Edits to a nanobody modelled against a TlpA family reductase

The target is a TlpA family protein disulfide reductase from Butyricimonas.

Target sequence: MSLSDLKGKYVYIDVWATWCGPCNAEIPHLKKLEEEFEGRNIYFVSISCDDSRNAWERFVQVKQLGGIQLHMGGDKSFMEAIRCKGIPRFMLIDQDGKFLNANMPRPSDGKTLEILNALPGL

Starting nanobody, numbered sequentially along the chain: EVQLVESGGGLVQPGGSLTLSCAASGFSVSDYYMAWYRQAPGKKRELVAYIFLAGRPAYMKSVKGRFTISRDNAKNSVYLQMNSLRAEDTAVYYCAADDEYTNDYYWGQGTLVTVSS

Co-folded model of the target and the binder:
Amino acid sequence: MSLSDLKGKYVYIDVWATWCGPCNAEIPHLKKLEEEFEGRNIYFVSISCDDSRNAWERFVQVKQLGGIQLHMGGDKSFMEAIRCKGIPRFMLIDQDGKFLNANMPRPSDGKTLEILNALPGL
Amino acid sequence: EVQLVESGGGLVQPGGSLTLSCAASGFSVSDYYMAWYRQAPGKKRELVAYIFLAGRPAYMKSVKGRFTISRDNAKNSVYLQMNSLRAEDTAVYYCAADDEYTNDYYWGQGTLVTVSS
Repeated sequence: MSLSDLKGKYVYIDVWATWCGPCNAEIPHLKKLEEEFEGRNIYFVSISCDDSRNAWERFVQVKQLGGIQLHMGGDKSFMEAIRCKGIPRFMLIDQDGKFLNANMPRPSDGKTLEILNALPGL
Repeated sequence: EVQLVESGGGLVQPGGSLTLSCAASGFSVSDYYMAWYRQAPGKKRELVAYIFLAGRPAYMKSVKGRFTISRDNAKNSVYLQMNSLRAEDTAVYYCAADDEYTNDYYWGQGTLVTVSS
């Protein structure tokens, strides 16, 4: 599954890693957003930049993470394309697969819910 | 110095229209996500309209179809066209610039809109 397969809905992207403390602190808030927007015209996609695929897979299973879980596989070209200098990083993509905001507020920020609720067709 | 100055508020009857203006200085409105917020007496400040860098707007549910946010890069200004005004639209309206790197807002001082018969 790739981001291009998700056209037709908005996409809220979380770029994270299992070893990233501030990323992990957002997990319960991201789960809350996923619940708030259940059945609505948005995908929640988490993209891990972990070097170890096994560490990532186990973490996702043990923590029962929701949404769409993807792994970069060590390819840094995605991070460079979005000019990401670090994690956590959050992004918003429109229904046509184009970026609306390449540096969205994190799930724990009240602005995130406000902006998502204001999106047309959501 | 970054400044946002709102204008165009006033007293208007239900069903009427107003255009709010937000003049920016110290930065270009084309480089920021711009927004209008409002705060009614005794209530939290709430998002009314948001305009993304590419010019796509987003609106709170209660104003969709009645309000229009727009950006004029040549005048370095953002506007809120408010039509079909209702008593519940009475509030102080604030212009905000969302810094894409920090996600912190720069705020104007506000302009009062009163919708009353």

Every structure and effect described here is a computed prediction, with no laboratory measurement behind it.

Step 1 makes the CDR2 edit A58N, and its predicted effect is negative. Binder A58 rests against target A118, whereas the variant cannot be placed reliably on the target. A larger, polar side chain may fit this close contact poorly. The starting design remains the reference, the best design so far.

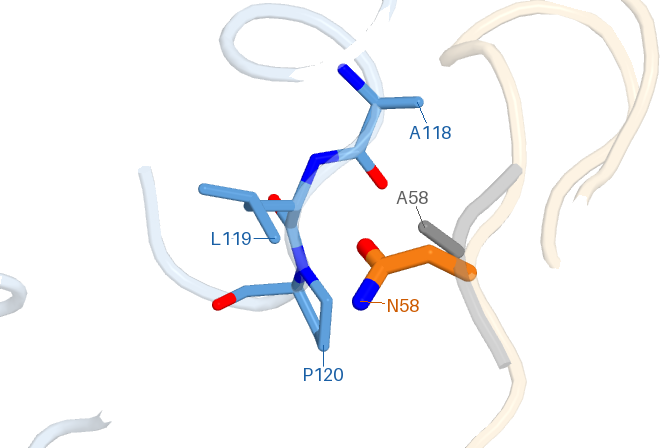
A58N overlaid on the earlier pose, with the old side chain gray, the new one orange, and target A118, L119 and P120 blue. Throughout, dashed lines are the polar contacts of just the one model drawn; the description keeps to bonds found in a majority of the models.

Step 2, R56Q in CDR2, has a positive predicted effect and becomes the reference. Glutamine gives up arginine's salt bridge to target D94 but still lies against target L100. The charge pair is evidently dispensable, although the contacts do not explain the gain.

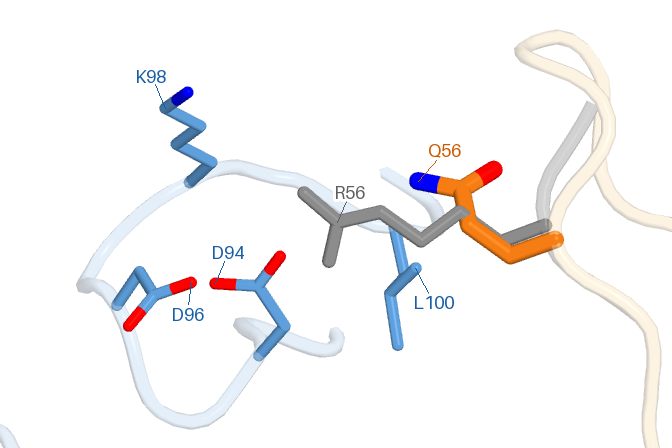
R56Q with target D94, D96, K98 and L100.

In step 3, the predicted effect of L53I in CDR2 is neutral, and the reference stands. Neither isomer makes lasting contact with the target, which fits the lack of change.

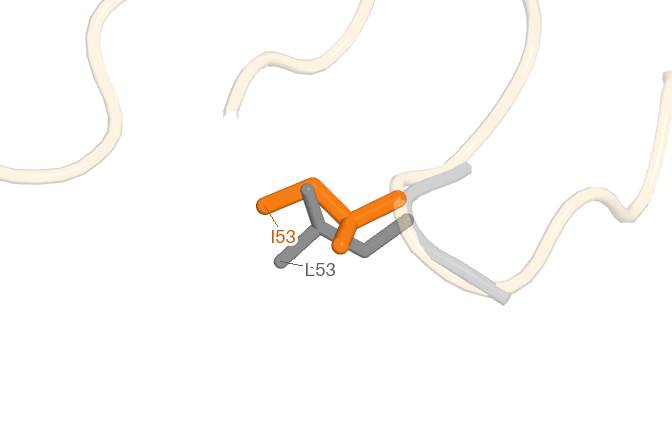
L53I, with no target residue near enough to draw.

Step 4 tries Y59T in CDR2, with a negative predicted effect, and the edit is dropped. Both residues form a main-chain hydrogen bond to the backbone of target A118, so the contacts leave the loss unexplained.

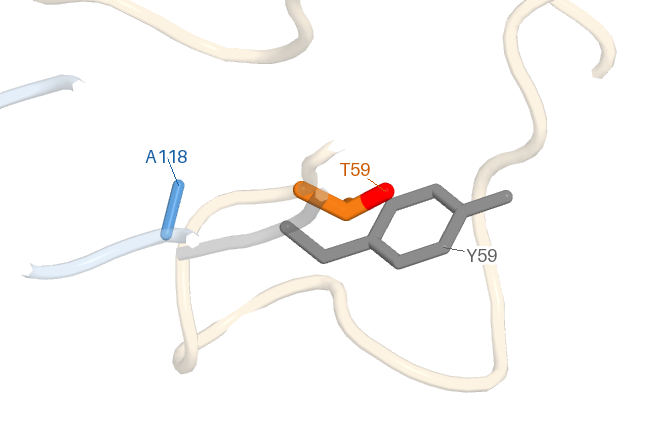
Y59T beside target A118.

Step 5 combines E100D/D104L in CDR3. The predicted effect is neutral, and neither edit is kept. The shorter acid preserves the hydrogen bond from its main chain to target N103, while binder position 104 only grazes target K111, whether acidic or hydrophobic.

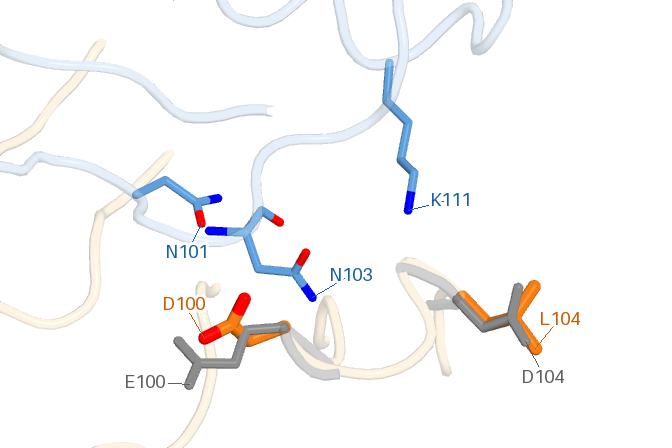
E100D/D104L with target N101, N103 and K111.

For step 6, Y50V/Y59M in CDR2, the predicted effect is strongly negative, and the reference is unchanged. Binder Y50 had covered target I115 and Y59 had paired with the backbone of target A118, but the variant has no dependable binding mode. Valine may be too short to replace the ring against I115, though neither edit is tested alone.

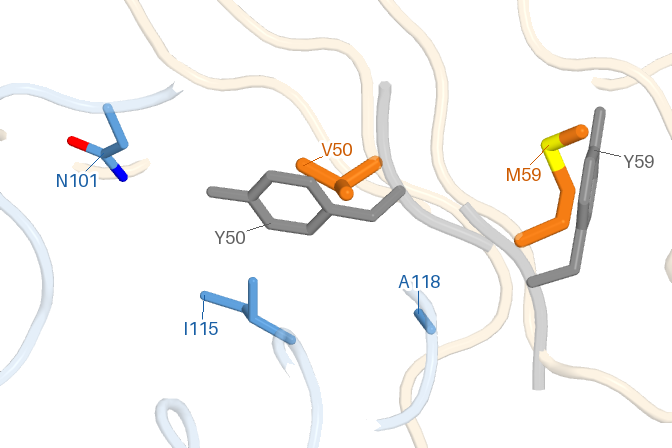
Y50V/Y59M with target N101, I115 and A118.

Step 7 introduces Y33H in CDR1. Its predicted effect is positive, and it is carried forward. In the preceding reference, tyrosine simply leans on target N101; histidine hydrogen-bonds to it as well. Binder E100 also gains packing against target N101 and a hydrogen bond to the backbone of target A102, suggesting that the smaller ring lets CDR3 settle against this loop.

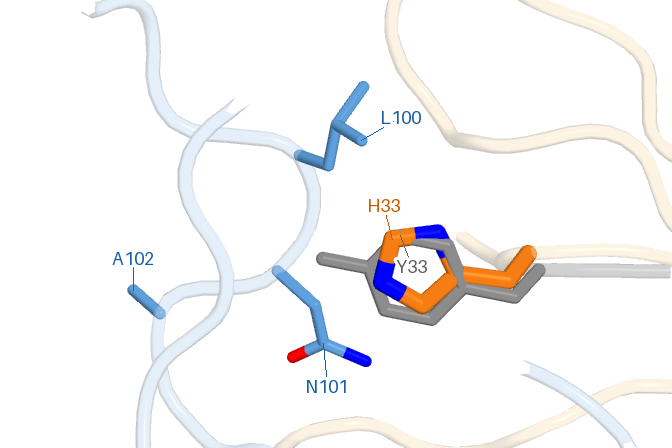
Y33H with target L100, N101 and A102.

Step 8 pairs L53I/D98N, in CDR2 and CDR3, for a positive predicted effect, and both edits enter the reference. Binder position 53 still lacks stable contact, while position 98 trades a glancing contact with target K111 for one with target N101. In the framework, a hydrogen bond to target E114 passes from binder Y37 to the main chain of L47. Because L53I alone was neutral earlier, D98N is the likelier contributor, though it is not isolated.

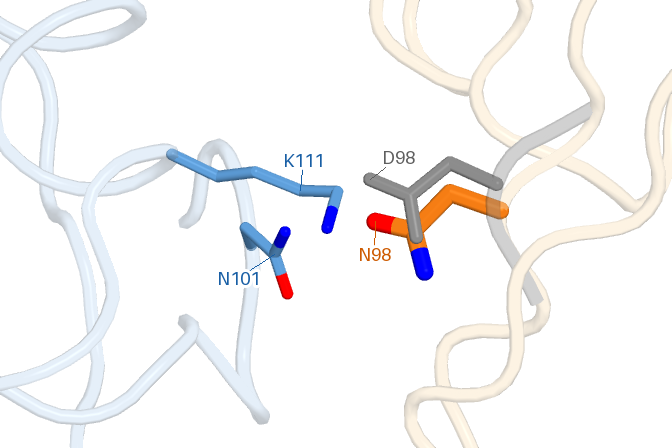
D98N with target N101 and K111.

Step 9, E100N in CDR3, gives a negative predicted effect and is discarded. Glutamate lies along target N101 and A102, bonds to the A102 backbone, and uses its own main chain to bond to target N103. Asparagine merely brushes all three, plausibly for lack of reach or charge. The similarly short aspartate was tolerated in step 5, but that was before glutamate gained its additional contacts.

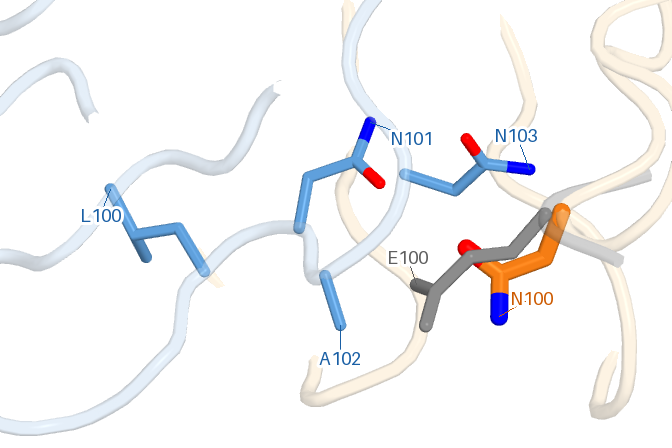
E100N with target L100, N101, A102 and N103.

Step 10 makes Y50D/N103S, in CDR2 and CDR3. The predicted effect is negative, so the reference holds. Aspartate scarcely reaches target I115, and serine loses the hydrogen bond from binder N103 to the backbone of target N103. Binder H33, Y37 and N98 gain contacts, but F52 leaves target N101 and Y59 loses its bond to target A118. A charge facing hydrophobic I115 is a plausible cost, though the two edits cannot be separated.

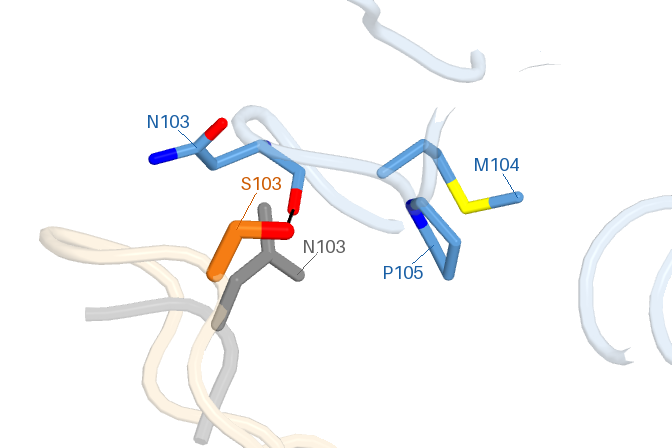
N103S with target N103, M104 and P105.

With A54N/Y101A, in CDR2 and CDR3, step 11 has a positive predicted effect and supplies the new reference. Binder position 54, previously without stable contact, now lightly touches target F99 and L100. Binder position 101 keeps its main-chain hydrogen bond to target N103, which needs no aromatic ring. Either edit, or both, could account for the gain.

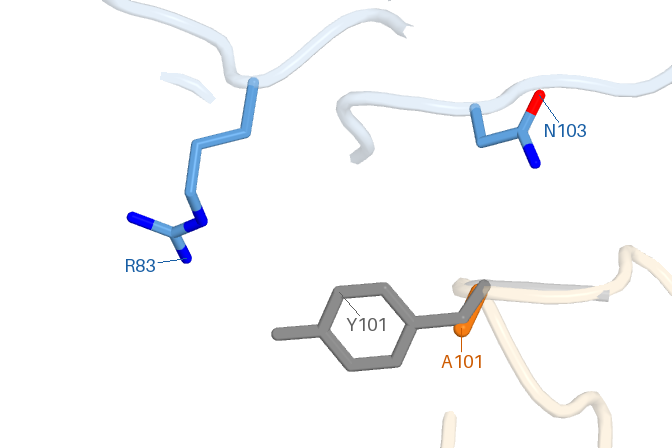
Y101A with target R83 and N103.

Step 12, T102S in CDR3, is neutral in predicted effect and is not retained. Both small hydroxyl side chains only skim target N103. Binder N103 loses a hydrogen bond that it makes in the reference to the backbone of target M104, at no apparent cost.

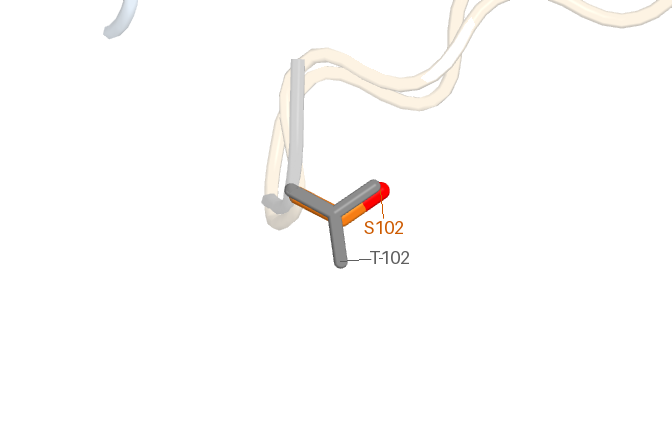
T102S, with no target residue within drawing range.

Step 13 joins S28T/N54T, in CDR1 and CDR2, and the predicted effect is neutral, leaving the reference in place. Binder position 28 has no persistent contact either way, and threonine at 54 brushes target F99 and L100 much as asparagine does. Both sites appear peripheral.

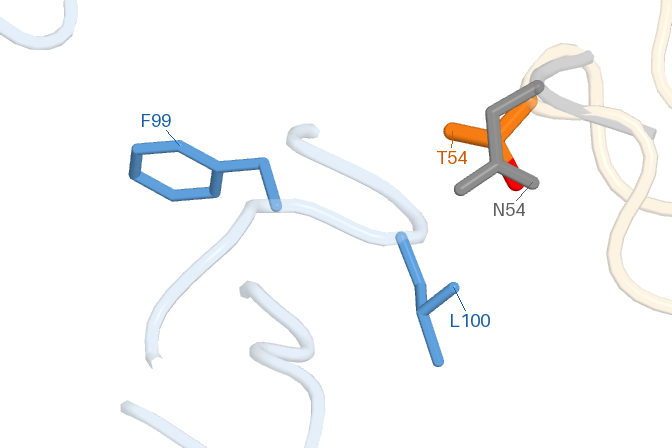
N54T with target F99 and L100.

In step 14, Y59H/N103D, in CDR2 and CDR3, has a neutral predicted effect and is not adopted. Histidine maintains the backbone pairing with target A118. Aspartate loses the bond to the target M104 backbone and sits near the like charge of target D109. Given step 4, binder position 59 may prefer a ring, although opposing effects could also cancel here.

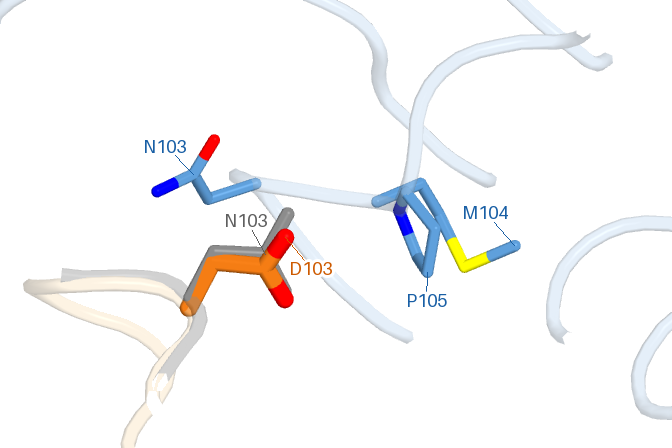
N103D with target N103, M104 and P105.

Step 15 places N98H/E100H in CDR3. The predicted effect is strongly negative, and both edits are dropped. Binder position 98 moves from grazing target N101 to resting on target P105. Binder H100 keeps the main-chain bond to target N103 but loses glutamate's packing along target N101 to N103 and its bond to the A102 backbone. Binder F52 also parts from target I115. As in step 9, losing glutamate probably matters, though H98 may share responsibility.

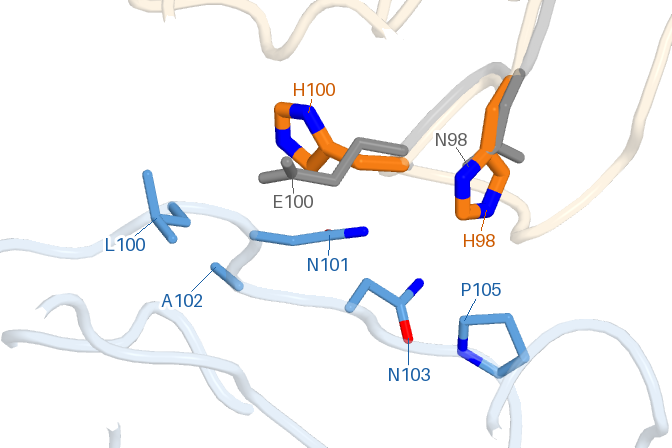
N98H/E100H with target L100, N101, A102, N103 and P105.

Step 16 is the CDR1 reversion H33Y, whose predicted effect is strongly negative, so histidine stays. Both rings touch and hydrogen-bond to target N101, so that bond alone cannot explain the preference. With tyrosine, binder E100 loses its packing against target N101 and A102, and binder L47 loses its bond to target E114. This supports the inference that the smaller ring helps by accommodating other contacts.

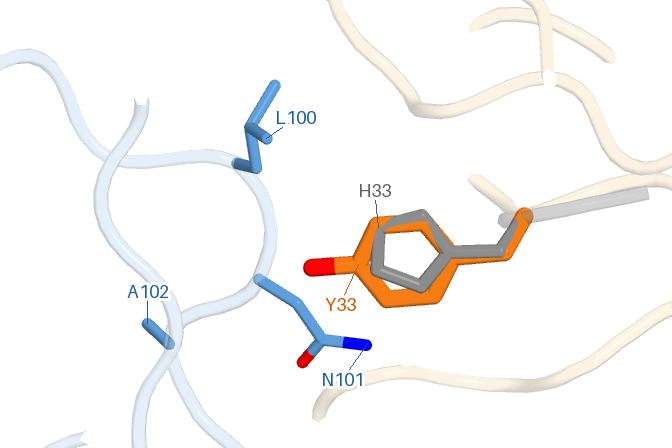
H33Y with target L100, N101 and A102.

The best design overall is the reference from step 11, carrying Y33H/L53I/A54N/R56Q/D98N/Y101A. Relative to the start, the combined predicted effect is strongly positive, and the interface is modelled with confidence.

Final sequence: EVQLVESGGGLVQPGGSLTLSCAASGFSVSDYHMAWYRQAPGKKRELVAYIFINGQPAYMKSVKGRFTISRDNAKNSVYLQMNSLRAEDTAVYYCAANDEATNDYYWGQGTLVTVSS

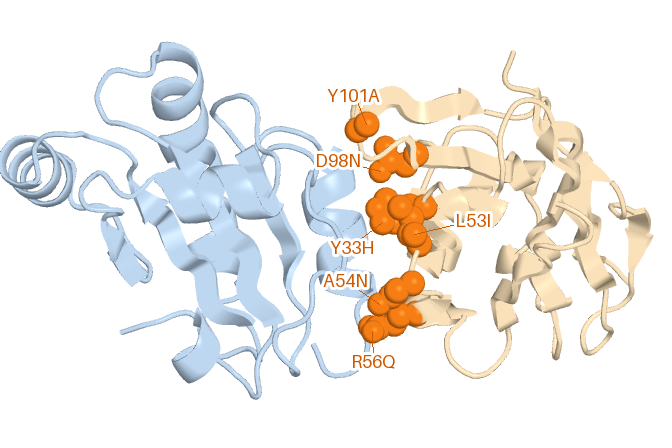
The final complex, with the target pale blue, the binder pale orange, and side chains that differ from the start as orange spheres.

The predictions favor a binder that covers the target's hydrophobic patch with aromatic side chains: F52 against target L92, L100, I115 and L119, and Y50 against target I115. Around these, they favor small A58 against target A118 and glutamine over arginine at binder position 56, beside target L100. Binder position 59 pairs with target A118 through its backbone and may do best with a ring. Binder L47 meets target E114 and I115, and Y105 meets target K111, though these two, like F52, are never varied.

Along the target loop from N101 to M104, the predictions favor polar partners of suitable size: histidine at binder position 33, a long glutamate at 100, and probably asparagine at 98. Alanine suffices at binder position 101, where the main chain makes the bond. They disfavor tyrosine at 33, asparagine at 58 or 100, and threonine at 59. On the evidence of paired edits only, they also disfavor valine or aspartate in place of Y50, and histidines at 98 and 100.